# Designing a minibinder for the TRIP12 HECT domain

The target is the HECT domain of the rat E3 ubiquitin-protein ligase TRIP12.

Target sequence: PDHGYTHDSRAVKFLFEILSSFDNEQQRLFLQFVTGSPRLPVGGFRSLNPPLTIVRKTFESTENPDDFLPSVMTCVNYLKLPDYSSIEIMRDKLLIAAREGQQSFHLS

Starting binder: PPPPEPLPPPELLAYLLDFIAEVAAEAENPEDYTIDDFFDDPENQAEFMRRLREIIEVLRAAQ

Co-folded model of the target and the binder:
């Protein structure tokens, strides 16, 4: 039973396919989302080793992953990605999450 | 708690981010260097896309 690995590989492939299809602004928004900052930290991402890791976001049996946004745990360098039912849903949810994250940075 | 299971290969996103960090560290004023500054340089954008294509090829091969 390696269901998680098969679905996780699909999700990672979707993610990078989506990134390659993003225009310049969308790639910028995504990177700001995963780093948690509009600015690059002095010392770069080297000071945040281990490397940023994509992990599956898990849900209760009554919850639909398609209803939830991806999230970032910047203190442990995790991008928590729901196992969405389609690449189109993942694309939409990533952009929503990135844009809402940008709004929080501007308001604080 | 034990760490969540990382997706294979877990270092792929770091491969992109390490490049960005290297560019930012070489900037004349790193504390003012932004993600926007990175994407304004077409050589940075080209290398970013090259690394993305490489990652996608790795993922397709690991099918």
């Amino acid at each position: 039973p390696d269901h998680g690995y098969t679905h996780d590989s699909r999700a990672v492939k979707f993610l990078f396919e989506i990134l390659s299809s993003f225009d310049n602004e969308q790639q910028r928004l995504f990177l700001q989302f995963v780093t948690g900052s509009p600015r690059l930290p002095v010392g770069g991402f080297r000071s945040l080793n281990p490397p940023l890791t994509i992990v599956r976001k898990t849900f209760e049996s009554t919850e639909n992953p398609d209803d939830f946004l991806p999230s970032v745990m910047t203190c442990v360098n995790y991008l928590k990605l729901p196992d969405y039912s389609s690449i189109e849903i993942m694309r939409d949810k990533l952009l929503i999450a990135a844009r809402e994250g940008q709004q929080s940075f501007h308001l604080s | 708690p034990p760490p969540p299971e990382p997706l294979p290969p877990p270092e792929l996103l770091a491969y992109l981010l390490d490049f960005i960090a290297e560019v930012a560290a070489e900037a004349e004023n790193p504390e003012d260097y932004t993600i926007d500054d990175f994407f304004d340089d077409p050589e940075n954008q080209a290398e970013f896309m090259r690394r993305l294509r490489e990652i996608i090829e790795v993922l397709r091969a690991a099918q």

Every binder–target structure here is a computed model, and every binding outcome is a prediction rather than a measurement.

## The binder's N-terminal loop

What do Glu5Ala and Leu7Gly do to the starting binder, the first reference?

Result: The mutant scores about level, so the reference stays. Gly7 gives up leucine's packing against target Asp8, Val12 and Ile54, while Glu5 had little contact to lose. New contacts from binder Pro9 and Pro10 may compensate.

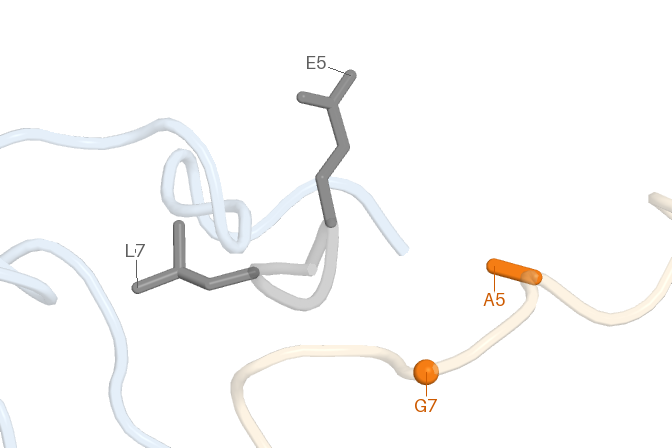
Leu7Gly and Glu5Ala, old side chains gray and new ones orange, with no target residue (otherwise blue) near enough to draw. Each close-up shows one of several predicted models, with close polar atoms joined by dashes; a bond that most other predictions lack is treated as absent in the text.

How does Leu7Ile fare with Leu17Ala?

Result: This mutant is predicted to bind more weakly and is dropped. Ile7 loses its hold on the target, and Ala17, in helix 1, keeps target Phe45 but no longer reaches Leu52. Since losing binder Leu7 was tolerated before, the smaller hydrophobic side chain at 17 is the likelier cause.

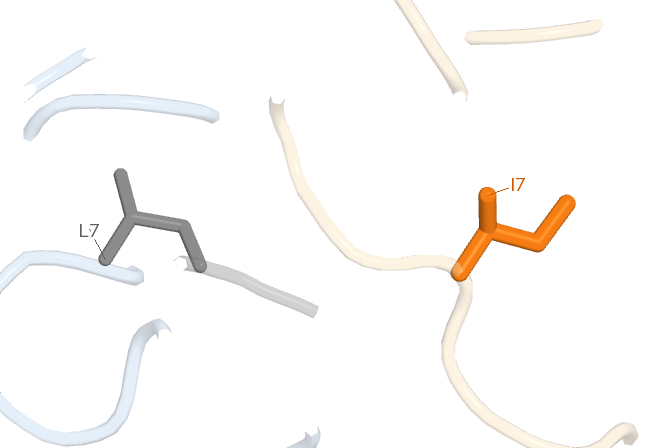
Leu7Ile, with the old binder laid onto the new pose.

What about Glu5Phe, Pro6His, Leu7Asn and Leu52Met together?

Result: The mutant scores far below the reference and is discarded. The swaps alter both the loop lying along target Thr53 and Ile54 and a helix 3 leucine resting on target Phe16, Leu19 and Ser20. The model cannot place this binder reliably, so contacts cannot explain the fall.

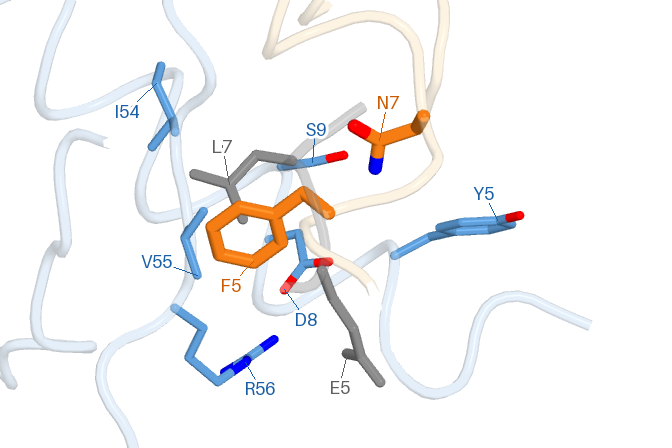
Leu7Asn and Glu5Phe near target Asp8, Ile54 and Val55.

## The loop, the start of helix 1 and helix 3

What happens with Pro10Ser and Gln45Tyr?

Result: The mutant is predicted to bind more tightly and becomes the reference. Where proline had no lasting contact, Ser10 hydrogen-bonds to target Asp2 and the Ile54 backbone. In helix 3, Gln45 only grazed target Asn24, whereas Tyr45 lies against Asn24 and Gln27 and hydrogen-bonds to the latter. Either swap could account for the gain.

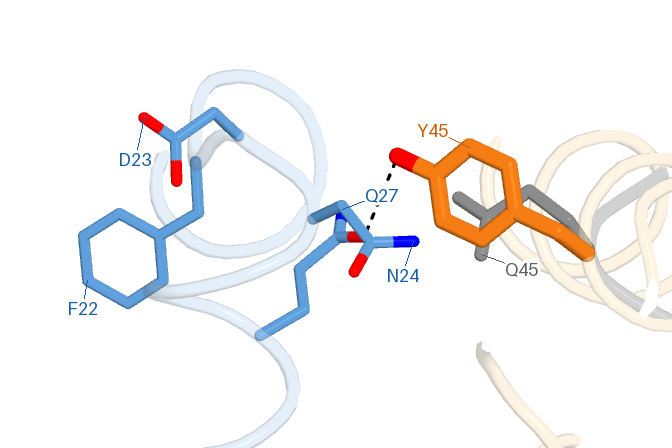
Gln45Tyr beside target Asn24 and Gln27.

What does Pro9Glu do alone?

Result: It scores above the reference and is carried forward. Pro9, at the start of helix 1, touched target Asp2, Tyr5, Thr6 and Val12, but Glu9 merely brushes Val12. These local contacts do not explain the gain, though the binder's loop may settle better, with Pro4 returning to target Val55 and Tyr78.

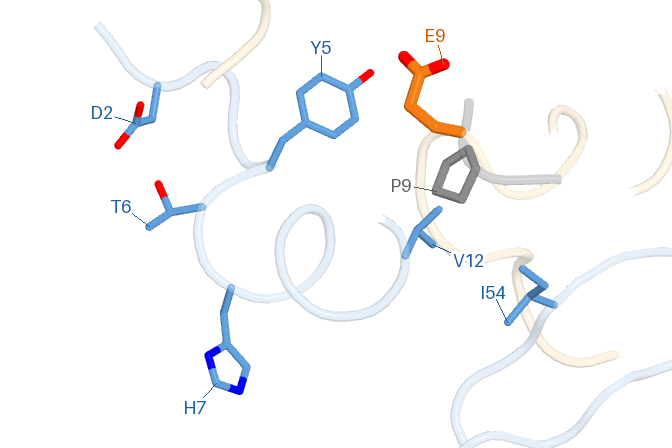
Pro9Glu among target Asp2, Tyr5, Thr6 and Val12.

How do Pro6Leu, Pro8Ser, Tyr15Glu and Ile56Ala combine?

Result: Predicted binding hardly changes, and the swaps are not kept. Leu6 rests on target Thr53, Ser8 trades packing with target Asp8 for hydrogen bonds to Ser9, and Glu15 adds a salt bridge to target Arg46. Ala56 keeps target Phe16 but loses Glu17. Gains and losses may cancel.

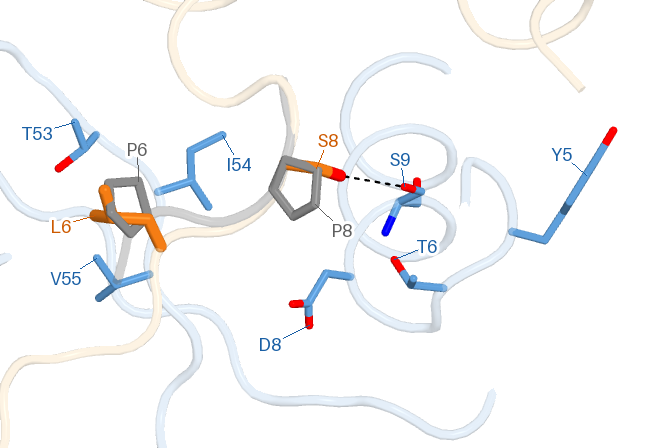
Pro8Ser and Pro6Leu near target Asp8, Ser9 and Thr53.

What is the effect of Tyr45Asn?

Result: Binding is predicted to weaken, so tyrosine stays. Asn45 hydrogen-bonds to target Asn24 but lacks the ring's packing on Asn24 and Gln27 and its bond to Gln27. This single swap suggests that even a polar patch rewards a broad side chain with enough reach to cover it.

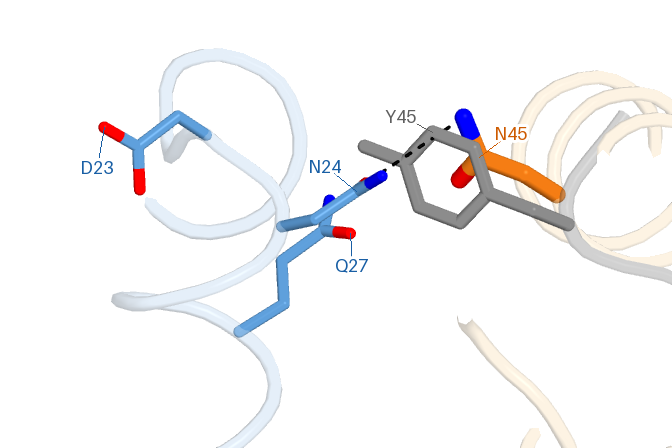
Tyr45Asn beside target Asp23, Asn24 and Gln27.

Where do Pro6Asp, Leu7Ile, Glu9Pro and Glu28Pro lead?

Result: The mutant scores above the reference and replaces it. Ile7 abandons leucine's contacts around target Ile54, and binder Ser10 takes over the backbone hydrogen bond to that residue. The restored Pro9 meets target Asp2 and Val12, while binder Leu13 gains target Phe30 and Val34. Asp6 and Pro28 make no stable contact. Helix 1 may be better seated, but no one swap can be credited.

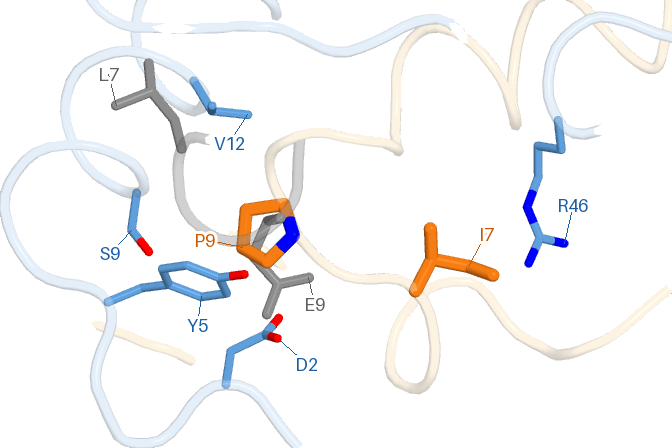
Leu7Ile and Glu9Pro, old binder overlaid on the new pose, with target Asp2, Val12 and Arg46.

## The hydrophobic faces of helices 1 and 3

What comes of Leu17Tyr with Asp18Gln?

Result: The mutant roughly ties with the reference, which stands. Tyr17 keeps target Leu31 and Phe45 and adds Leu52. Gln18 preserves aspartate's hydrogen bonds to the backbone of target Phe45 and Arg46 but stops packing against Phe45.

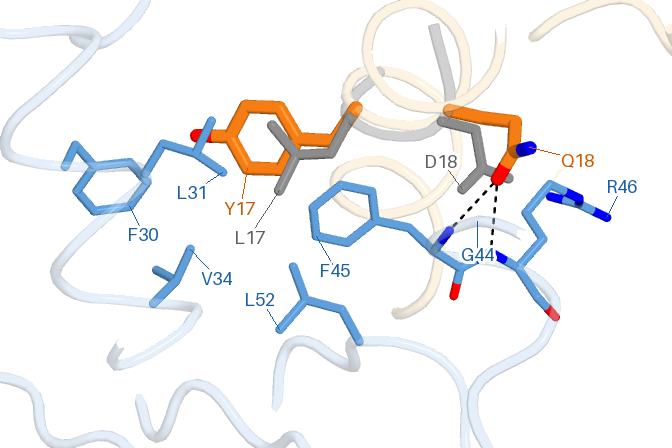
Asp18Gln and Leu17Tyr with target Leu31, Phe45, Arg46 and Leu52.

How does the binder respond to Leu52Phe?

Result: It is predicted to bind more weakly, so leucine is retained. The ring touches the same target residues, Phe16, Leu19 and Ser20, while several helix 1 contacts rearrange. Leucine probably fills this site already, and extra bulk may nudge the binder without finding new partners.

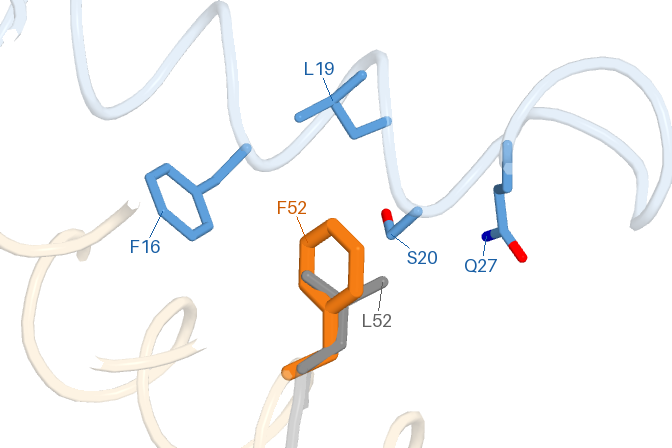
Leu52Phe against target Phe16, Leu19 and Ser20.

And Leu17Phe with Ile56Ala?

Result: This pair scores slightly above the reference and is adopted. Phe17 extends leucine's contacts with target Leu31 and Phe45 to Phe30, Val34 and Leu52, a nonpolar pocket that plausibly suits an aromatic ring. Ala56 again holds target Phe16 and releases Glu17. The contacts point to Phe17, though neither swap is tested alone.

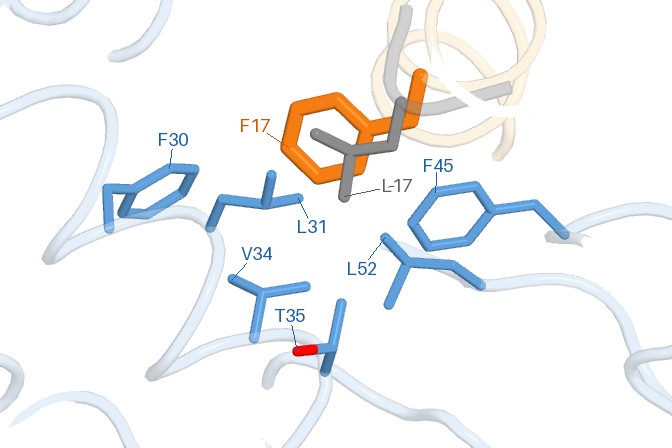
Leu17Phe among target Phe30, Leu31, Val34, Phe45 and Leu52.

## The ends of helix 1 and the interface rim

What follows from Ser10Gly and Ala62Gln?

Result: The mutant scores below the reference and is set aside. Gly10 retains the backbone bond to target Ile54 but loses serine's hydrogen bonds to Asp2 and contact with His3. Near the binder's C-terminus, Gln62 still touches target His7 and Asp8 but loses a backbone bond to Lys13. Either loss, or glycine's flexibility, could be responsible.

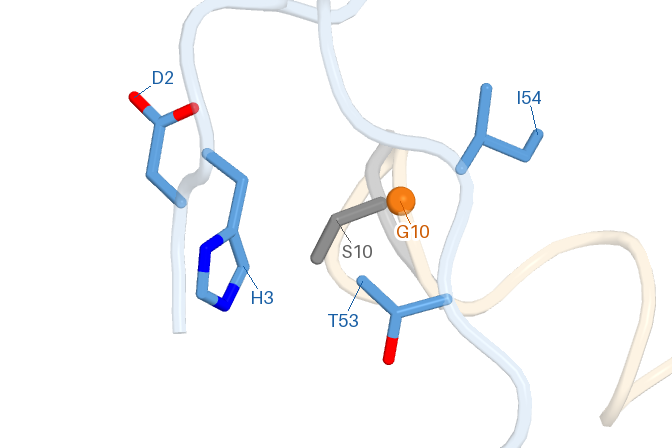
Ser10Gly near target Asp2, His3 and Ile54.

How do Ser10Phe, Leu12Gly, Glu54Arg and Ala56Val fare?

Result: The mutant is predicted to bind far more weakly and is not kept. Phe10 exchanges serine's hydrogen bonds for contact with target Thr6. Gly12 nearly loses target Phe16 and may also loosen helix 1. These look more costly than Val56, which adds target Glu17, or Arg54, which stays out of the interface, but the effects are not separated.

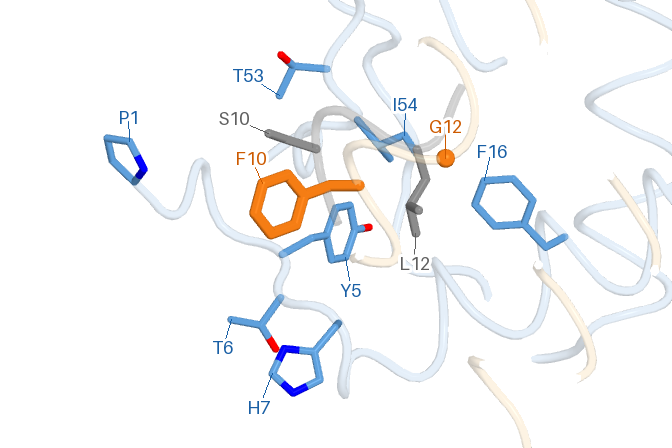
Ser10Phe and Leu12Gly with target Thr6, Phe16 and Ile54.

What do Pro4Asn, Pro9Phe, Glu11Tyr and Ile55Glu produce?

Result: The score falls far below that of the reference, which remains. The binder shifts, with Phe9 moving onto target Phe16, Phe30 and Leu52, Asn4 reaching target Thr53, and Ser10 losing its bonds to target Asp2. Tyr11 finds no steady partner, and charged Glu55 gives up isoleucine's contact with target Phe16. The new ring at 9 may disrupt the existing fit, although any of the swaps could contribute.

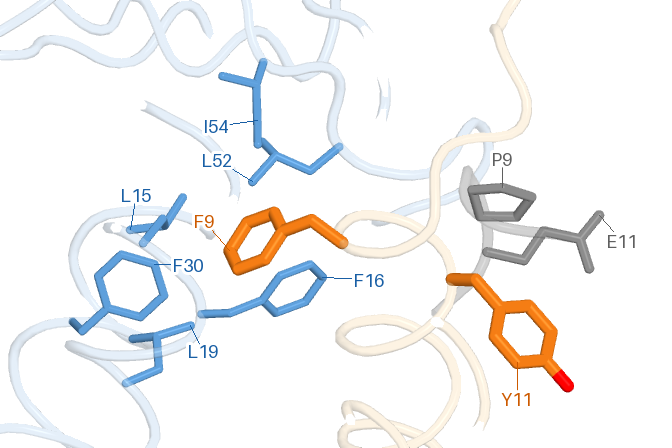
Pro9Phe and Glu11Tyr, old binder overlaid on the new pose, with target Phe16, Phe30 and Leu52.

What about Ala21Tyr with Glu31Ser?

Result: Predicted binding is about the same, and the reference holds. Ala21 touched target Gly44 and Phe45, while Tyr21 lies along target Val42 to Gly44 and hydrogen-bonds to the Gly43 backbone. Ser31 keeps the bond to target Arg39, presumably because it comes from the binder's backbone.

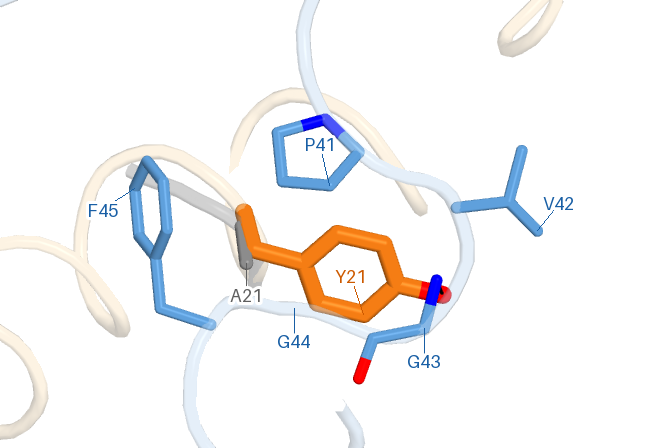
Ala21Tyr along target Val42, Gly43 and Gly44.

## The interface as a whole

The best design is the reference reached with Leu17Phe and Ile56Ala, which also carries Pro6Asp, Leu7Ile, Pro10Ser, Glu28Pro and Gln45Tyr. Its interface is modeled with confidence, and it is predicted to bind far more tightly than the starting binder.

Final binder: PPPPEDIPPSELLAYLFDFIAEVAAEAPNPEDYTIDDFFDDPENYAEFMRRLREIAEVLRAAQ

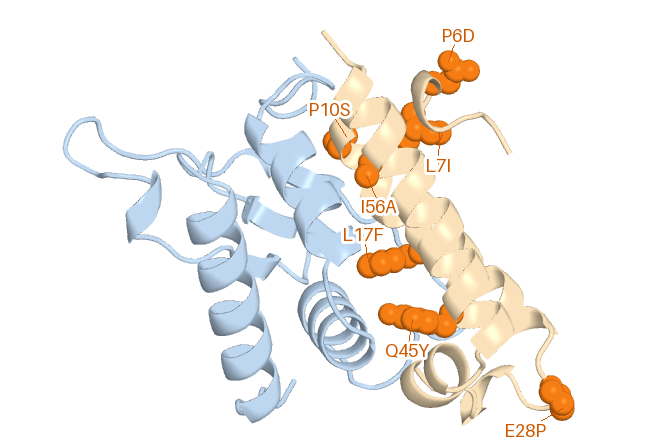
The final complex, target pale blue and binder pale orange, with side chains that differ from the start as orange spheres.

The predictions favor hydrophobic cover for target Phe16, supplied by binder Leu12, Leu13, Leu52, Ile55 and Leu59, with alanine sufficient at 56. They appear to prefer a large nonpolar side chain at 17, in the pocket around target Leu31 and Phe45. Binder Ile35 and Phe39 also cover target Leu31, and Asp36 and Asp40 pair with target Arg28, though no swap tests these four.

At the rim, the models prefer tyrosine to asparagine at binder position 45, and seem to favor a small hydrogen-bonding serine at 10, between target Asp2 and Ile54. They argue against phenylalanine at binder position 52. Less certainly, because these swaps come in groups, they also disfavor alanine at 17, glycine at 10 or 12, phenylalanine at 9 or 10, and glutamate at 55.